Biochemist: The binder covers a largely nonpolar helix on the target, a bacterial polymerase beta nucleotidyltransferase domain-containing protein, along with the flanking loops and a nearby arginine.

The target sequence is: MRDVISRIPPRYRRDIKRAIKILKEEGCTEIFLFGSLVEGDIREDSDIDLAIRGCPPDKYFHILGKLLLELDHSVDLVNLDREDAFAKHLEREGSLVYVS

The starting minibinder, 73 residues long, is: SRRERMERRVREVREEFLVKFMFNEANYLRALRRLEENGEASDANRDAVLDETAGKHAPIASDFRRAMREARQ

The two are predicted to dock like this:
């Protein structure tokens, strides 16, 4: 975890810290990064890919909208509790990095 | 200044899209409440409401990203 986060550019790290604060304030219990930011293939237009657990029911679109409005970078948000095909793929074969 | 004009354009785009995101969220919550009131709040029905709302969210988010790119230019 430490080494992965330290390789992320400062501009993304500021948004990640802000995202963690928002997600915890909204009640999420676990927050993970995935995608290009943790795999090291970071481009100028890379999304911040977040996966979450424990968020209160019915808050998904509220949280997603708030993240999109308050962060400087584009955001993808996956709720692992939904357990759709993509969430299952992430948990089984993806690289999830626990950040809070 | 040019920086200040850009920041104003960005703020205006964010304010416009706040309303759109809030409206879509309100519709989502209303649809979920209707399911519960009707005794139809199964996981499958909640997932269907979420999928429909995601379908409406996606173009709003796409429009927002485009508007932000333009405001920052």
């Amino acid at each position: 975890m430490r080494d992965v986060i330290s390789r992320i550019p400062p501009r993304y790290r500021r948004d990640i810290k802000r995202a963690i604060k928002i997600l915890k304030e909204e009640g999420c219990t676990e927050i993970f990064l995935f995608g290009s930011l943790v795999e090291g293939d970071i481009r100028e237009d890379s999304d911040i890919d977040l996966a979450i657990r424990g968020c209160p029911p019915d808050k998904y679109f509220h949280i997603l909208g708030k993240l999109l409005l308050e962060l400087d970078h584009s955001v993808d948000l996956v709720n692992l509790d939904r357990e759709d095909a993509f969430a299952k793929h992430l948990e089984r074969e993806g690289s999830l990095v626990y950040v809070s | 200044s040019r920086r200040e004009r850009m920041e104003r354009r960005v703020r205006e785009v964010r304010e416009e899209f706040l309303v759109k995101f809030m409206f879509n969220e309100a519709n989502y919550l209303r649809a979920l409440r209707r399911l519960e009131e009707n005794g139809e709040a199964s996981d499958a029905n909640r997932d269907a409401v979420l999928d429909e709302t995601a379908g409406k969210h996606a173009p709003i988010a796409s429009d927002f990203r485009r508007a932000m790119r333009e405001a920052r230019q």

How do they meet?

Structural biologist: The binder's first helix runs along target D58, F61, H62, G65 and L69. Its second meets target F61, L64, L68, S74 and R82. All structures and outcomes here are computed, with no experiment behind them.

Biochemist: Each step is compared with the baseline, the best design so far. What does L50F do to the binder?

Structural biologist: Predicted binding is much weaker. L50, on the second helix, rests against target F61 and R82, and with phenylalanine the binder has no reliable placement. The larger ring may be hard to accommodate in this sequence.

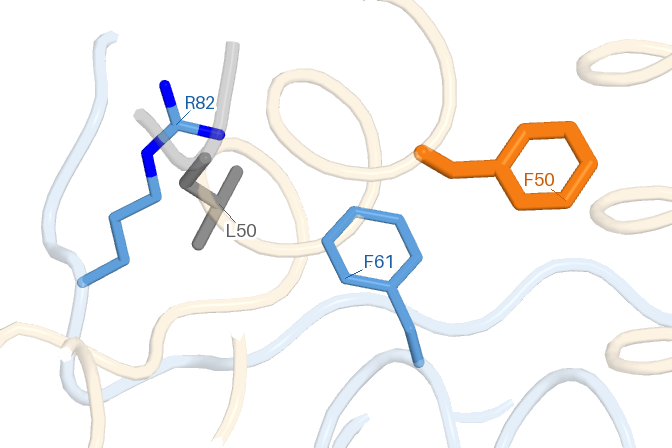
L50F is overlaid on the earlier pose, with the old side chain gray, the new one orange and target F61 and R82 blue. In every panel, a dashed line is a polar contact in that particular model; a bond that most other predictions lack is treated as absent in the text.

Biochemist: And E25D, on the first helix?

Structural biologist: The predicted effect is strongly positive. E25 touches target H62, whereas D25 lies against both F61 and H62 and hydrogen bonds to the H62 backbone. The shorter side chain seems to put the same carboxylate at a more useful distance. Although binder L32 loses its contact with target D58, E25D enters the baseline.

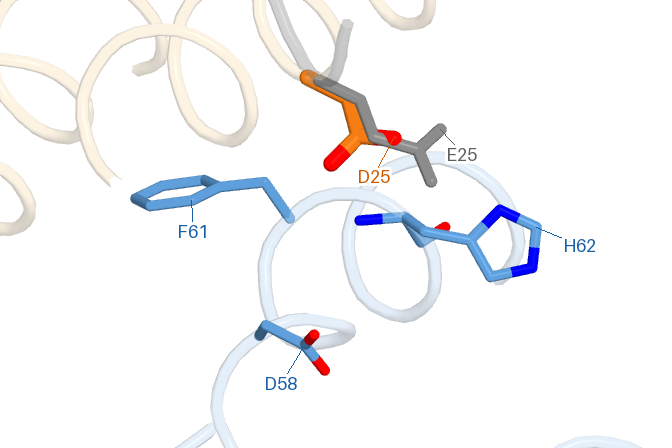
E25D is shown with target D58, F61 and H62.

Biochemist: What about F17L/D25P?

Structural biologist: That pair makes predicted binding far weaker. Binder F17 only grazes target L69, while D25 holds the backbone of target H62, and the variant has no dependable pose. Proline removes the carboxylate and may distort the helix, but this step cannot separate the two mutations.

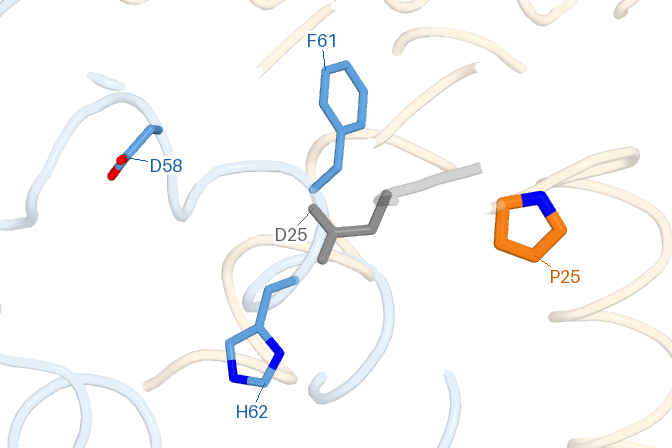
D25P is overlaid on the earlier pose beside target D58, F61 and H62.

Biochemist: How does H57F fare?

Structural biologist: It has a large negative predicted effect. H57, on the second helix, sits against target F61 and L64. Those nonpolar neighbours might seem to suit phenylalanine, yet no convincing complex emerges. Histidine's smaller size or its polarity may matter.

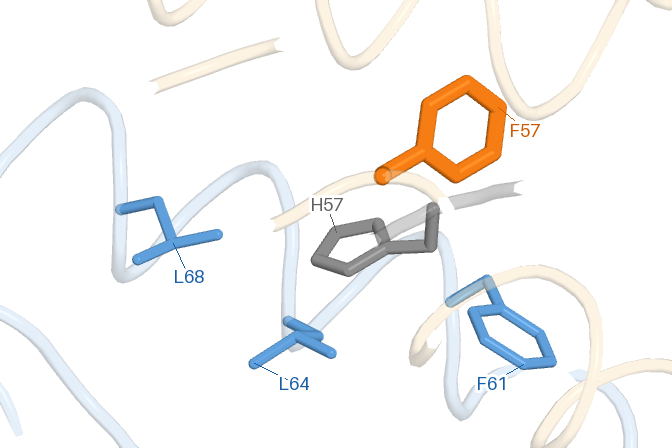
H57F is overlaid on the earlier pose near target F61, L64 and L68.

Biochemist: What happens with L50F/T53Y?

Structural biologist: Predicted binding is stronger, and both mutations join the baseline. F50 keeps leucine's contacts with target F61 and R82 and also reaches Y60. Y53, a helical turn away, touches target F61 as threonine does. Elsewhere, binder R14 gains a salt bridge to target D72.

The new rings plausibly form an aromatic cluster with the target's. Since L50F alone is unfavorable in the starting design, its effect appears to depend on Y53, D25 or both.

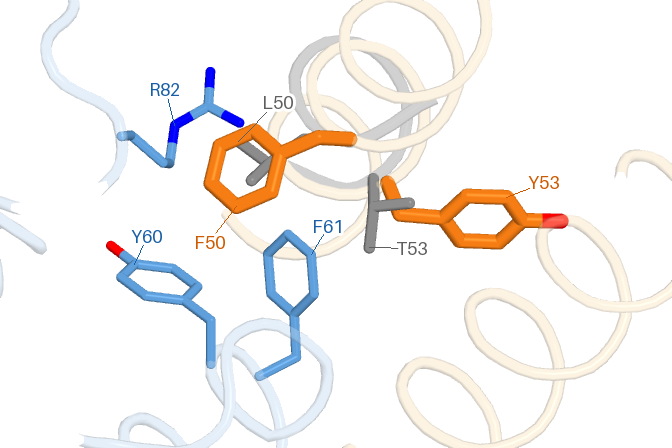
L50F/T53Y is shown with target Y60, F61 and R82.

Biochemist: And F21Y/F50P?

Structural biologist: The predicted effect is sharply negative. In the baseline, F21 on the first helix covers target G65, L68 and L69, and F50 meets target Y60, F61 and R82. The variant cannot be placed with confidence. A hydroxyl on a nonpolar patch could be costly, as could trading a ring for a helix-disrupting proline.

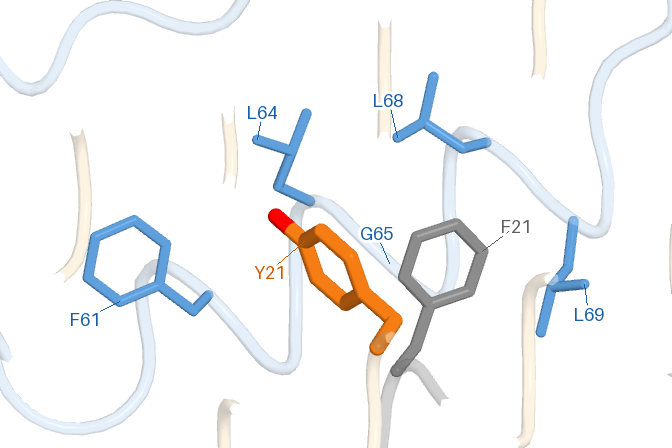
F21Y appears among target F61, L64, G65, L68 and L69.

Biochemist: What does F17L do by itself?

Structural biologist: It leaves predicted binding much weaker. F17, on the first helix, just brushes target L69, and leucine makes no lasting contact. The salt bridge between binder R14 and target D72 also disappears. So light a touch hardly explains the loss, though the ring may help position its neighbours. It also means that proline need not be the sole culprit in F17L/D25P.

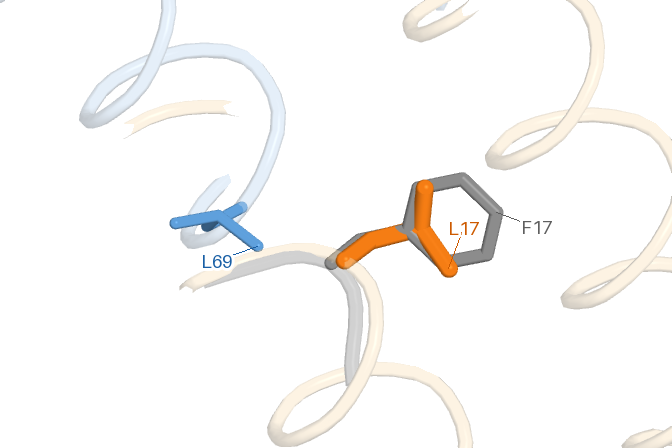
F17L is shown beside target L69.

Biochemist: How about F21G/L29P?

Structural biologist: Predicted binding is far weaker here too. Glycine removes the ring covering target G65, L68 and L69, and proline replaces a leucine that touches target D58. No trustworthy pose remains. Both residues tend to destabilize helices, so the first helix itself may suffer.

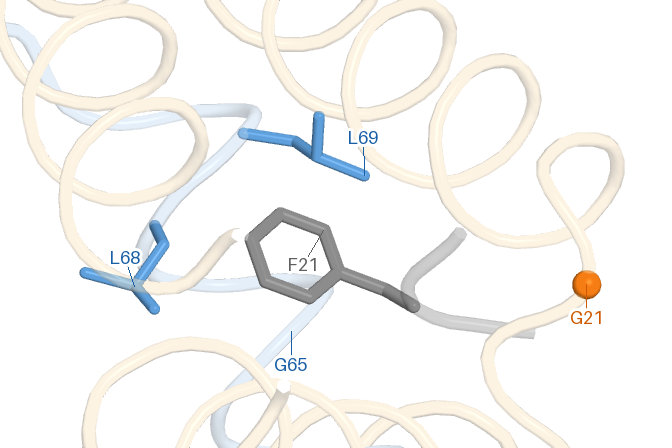
F21G is overlaid on the earlier pose with target G65, L68 and L69.

Biochemist: What comes of Y28K?

Structural biologist: A strongly negative predicted effect. Y28, on the first helix, lies against target D58 and F61, and with lysine the binding arrangement becomes uncertain. Lysine could in principle pair with that aspartate, but this apparently cannot replace the broad face of a ring.

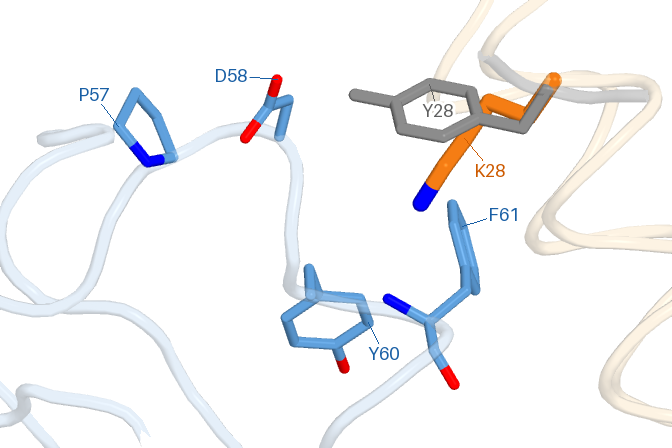
Y28K is overlaid on the earlier pose near target P57, D58, Y60 and F61.

Biochemist: And R14L/L32R?

Structural biologist: Together they give much weaker predicted binding. Binder R14 hydrogen bonds to the backbone of target L69 and pairs with D72, while L32, far along the same helix, scarcely reaches target D58. The variant finds no settled position. A leucine side chain can make neither of arginine's polar interactions, which is a plausible cause, though L32R may contribute.

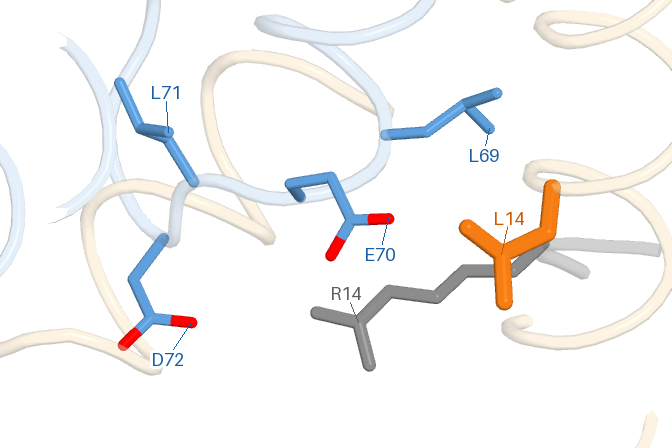
R14L is overlaid on the earlier pose beside target L69, E70, L71 and D72.

Biochemist: What does Y28M give?

Structural biologist: Its predicted effect is heavily negative. Methionine keeps tyrosine's contact with target F61 but loses D58. Binder R14 gives up its hydrogen bond and salt bridge and simply leans on target L69, and binder F21 loses target L68. New contacts, from binder M22 to target H62 and binder D25 to target D58, do not compensate. As with lysine, a flexible chain seems a poor substitute for tyrosine.

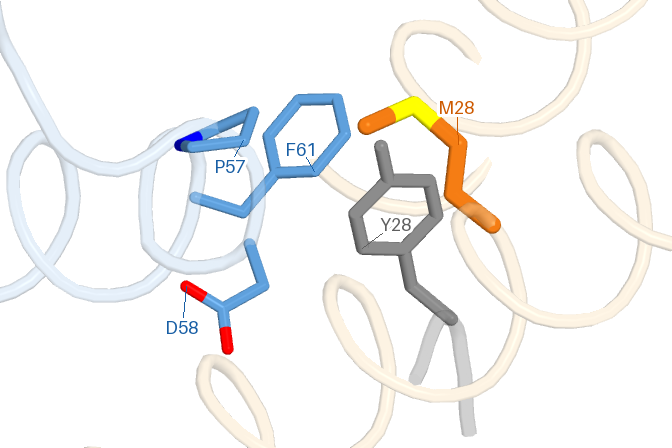
Y28M is shown with target P57, D58 and F61.

Biochemist: How does F21K/A61S compare?

Structural biologist: It is far weaker in predicted binding. Binder A61, on the second helix, only skims target L68, whereas F21 spans target G65, L68 and L69. The new contacts are too uncertain to describe. Having no side chain, the target's glycine probably offers a flat seat that suits a ring better than a charged lysine, but the serine's share is unknown.

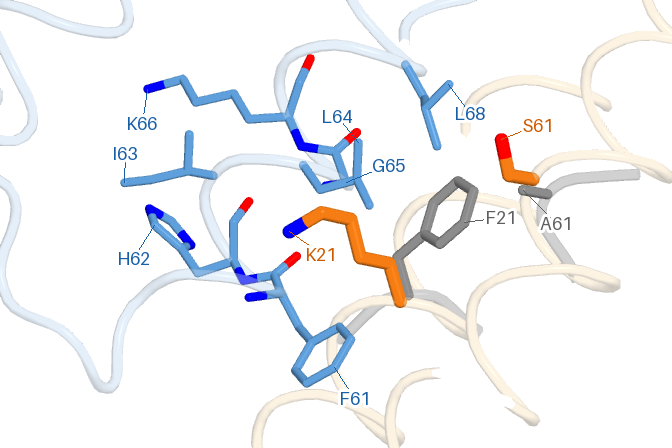
F21K/A61S is overlaid on the earlier pose, with target residues including F61, L64, G65 and L68.

Biochemist: What about A54Q?

Structural biologist: Predicted binding is about the same. Both alanine and glutamine touch target F61 from the second helix, and the longer side chain finds no additional partner. There seems to be room for it, but the baseline keeps A54.

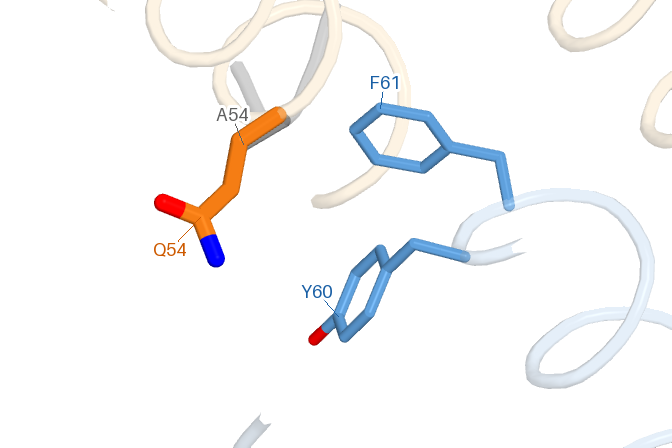
A54Q appears beside target Y60 and F61.

Biochemist: And L18F/D25K?

Structural biologist: The predicted effect is large and negative. Binder L18 touches target L69, and D25 sits against target F61 and H62; with both replaced, no reliable complex is predicted. Lysine's side chain cannot accept a backbone hydrogen bond as aspartate's can, and phenylalanine may crowd target L69. Either could be responsible.

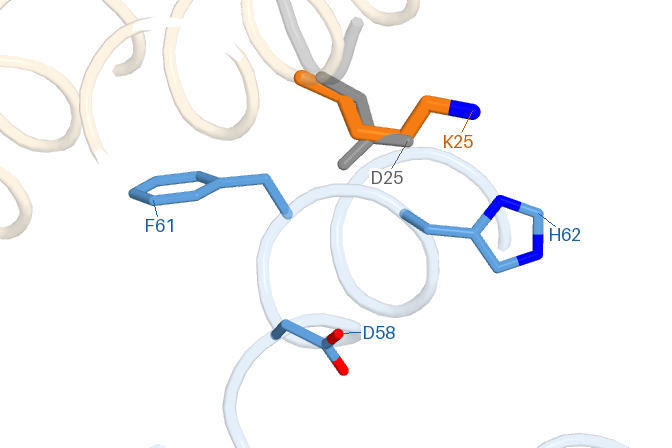
D25K is shown with target D58, F61 and H62.

Biochemist: What is the effect of F50Y?

Structural biologist: Much weaker predicted binding. Tyrosine meets the same target residues as phenylalanine, Y60, F61 and R82, although binder D25 loses touch with target F61. The contacts do not explain so large a drop. Perhaps the hydroxyl is partly buried without a partner.

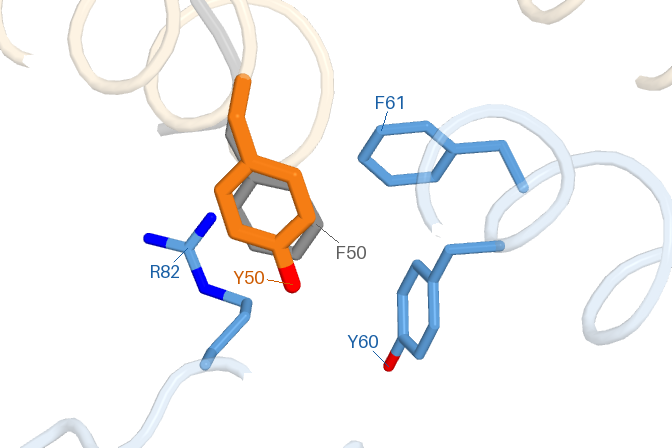
F50Y appears among target Y60, F61 and R82.

Biochemist: How does D25Q turn out?

Structural biologist: The predicted effect is strongly negative. Glutamine retains the contacts with target F61 and H62, and hydrogen bonds to the backbones of D58 and F61 as well as H62. However, binder R14 loses its salt bridge to target D72. Extra hydrogen bonds need not improve an interface, and the comparison with both glutamate and glutamine suggests that this site prefers aspartate's short reach.

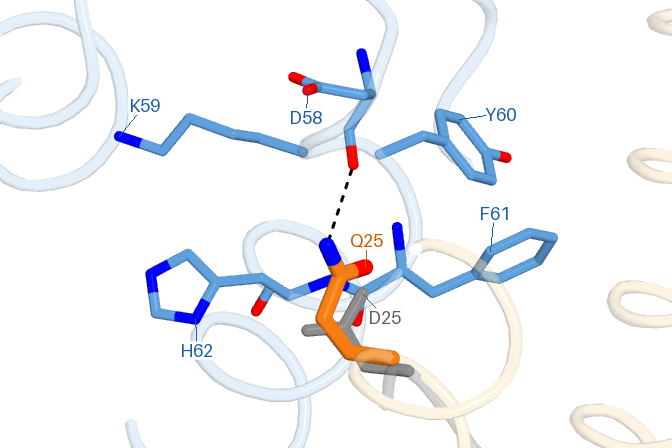
D25Q is shown beside target D58 through H62.

Biochemist: What does L18A do?

Structural biologist: It makes predicted binding stronger and is carried into the baseline. Alanine still touches target L69 from the first helix, so the contacts offer no clear reason. It favors helices and may let the surfaces settle together with less crowding.

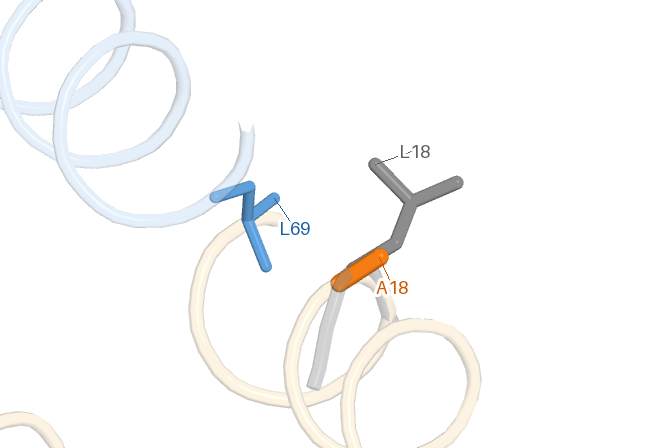
L18A is shown next to target L69.

Biochemist: And M22A?

Structural biologist: The predicted effect is essentially neutral. Neither methionine nor alanine makes a persistent target contact from this spot on the first helix, which probably explains the tolerance. M22 stays.

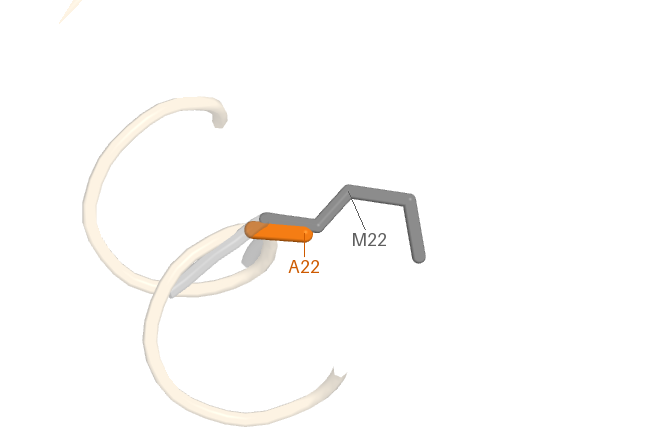
M22A is shown with no target residue close enough to draw.

Biochemist: What about M22A/S42T?

Structural biologist: Predicted binding is roughly unchanged, so the baseline stands. Binder position 42 lies in a loop, and neither site steadily engages the target before or after mutation. Binder D25 loses its hydrogen bond to the target H62 backbone, which suggests that this bond is not the whole of aspartate's advantage.

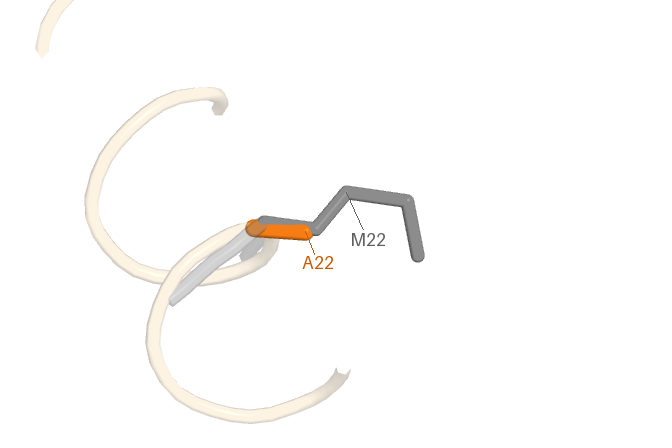
M22A from this pair is shown, with no target residue near enough to draw.

Biochemist: Which design is best overall?

Structural biologist: The one carrying L18A/E25D/L50F/T53Y, whose predicted binding is far stronger than the starting design's, with a confidently modelled interface.

Its sequence is: SRRERMERRVREVREEFAVKFMFNDANYLRALRRLEENGEASDANRDAVFDEYAGKHAPIASDFRRAMREARQ

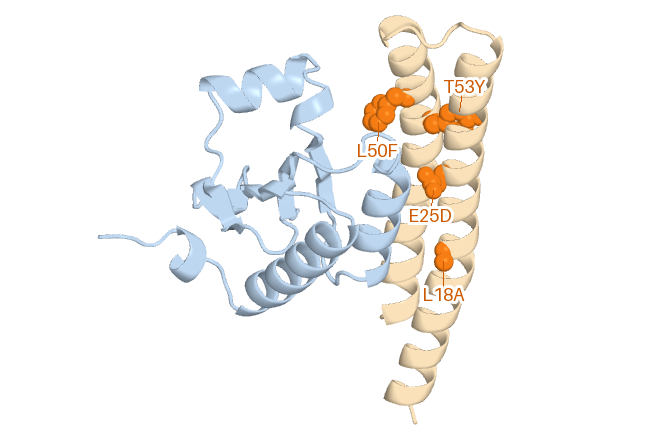
The whole final complex shows the target in pale blue, the binder in pale orange and the side chains that differ from the start as orange spheres.

Biochemist: So what does this target want from a binder?

Structural biologist: The predictions favor rings around target F61, supplied by binder Y28, H57 and the F50 and Y53 pair, with a short aspartate at 25 beside target H62. Further along, they favor binder F21 over target G65, L68 and L69, a small alanine at 18, and phenylalanine at 17 despite its slight contact. Polar interactions border this core in the final model: binder R14 holds target D72 and the L69 backbone, binder D47 and D51 pair with target R82, and binder R65 hydrogen bonds to target S74.

In the binder, the predictions tolerate the changes tried at 22, 42 and 54. They disfavor longer side chains at 25, flexible ones at 28, tyrosine at 50 and phenylalanine at 57. Helical prolines and replacements for R14 or F21 also look best avoided, though that evidence comes only from paired mutations.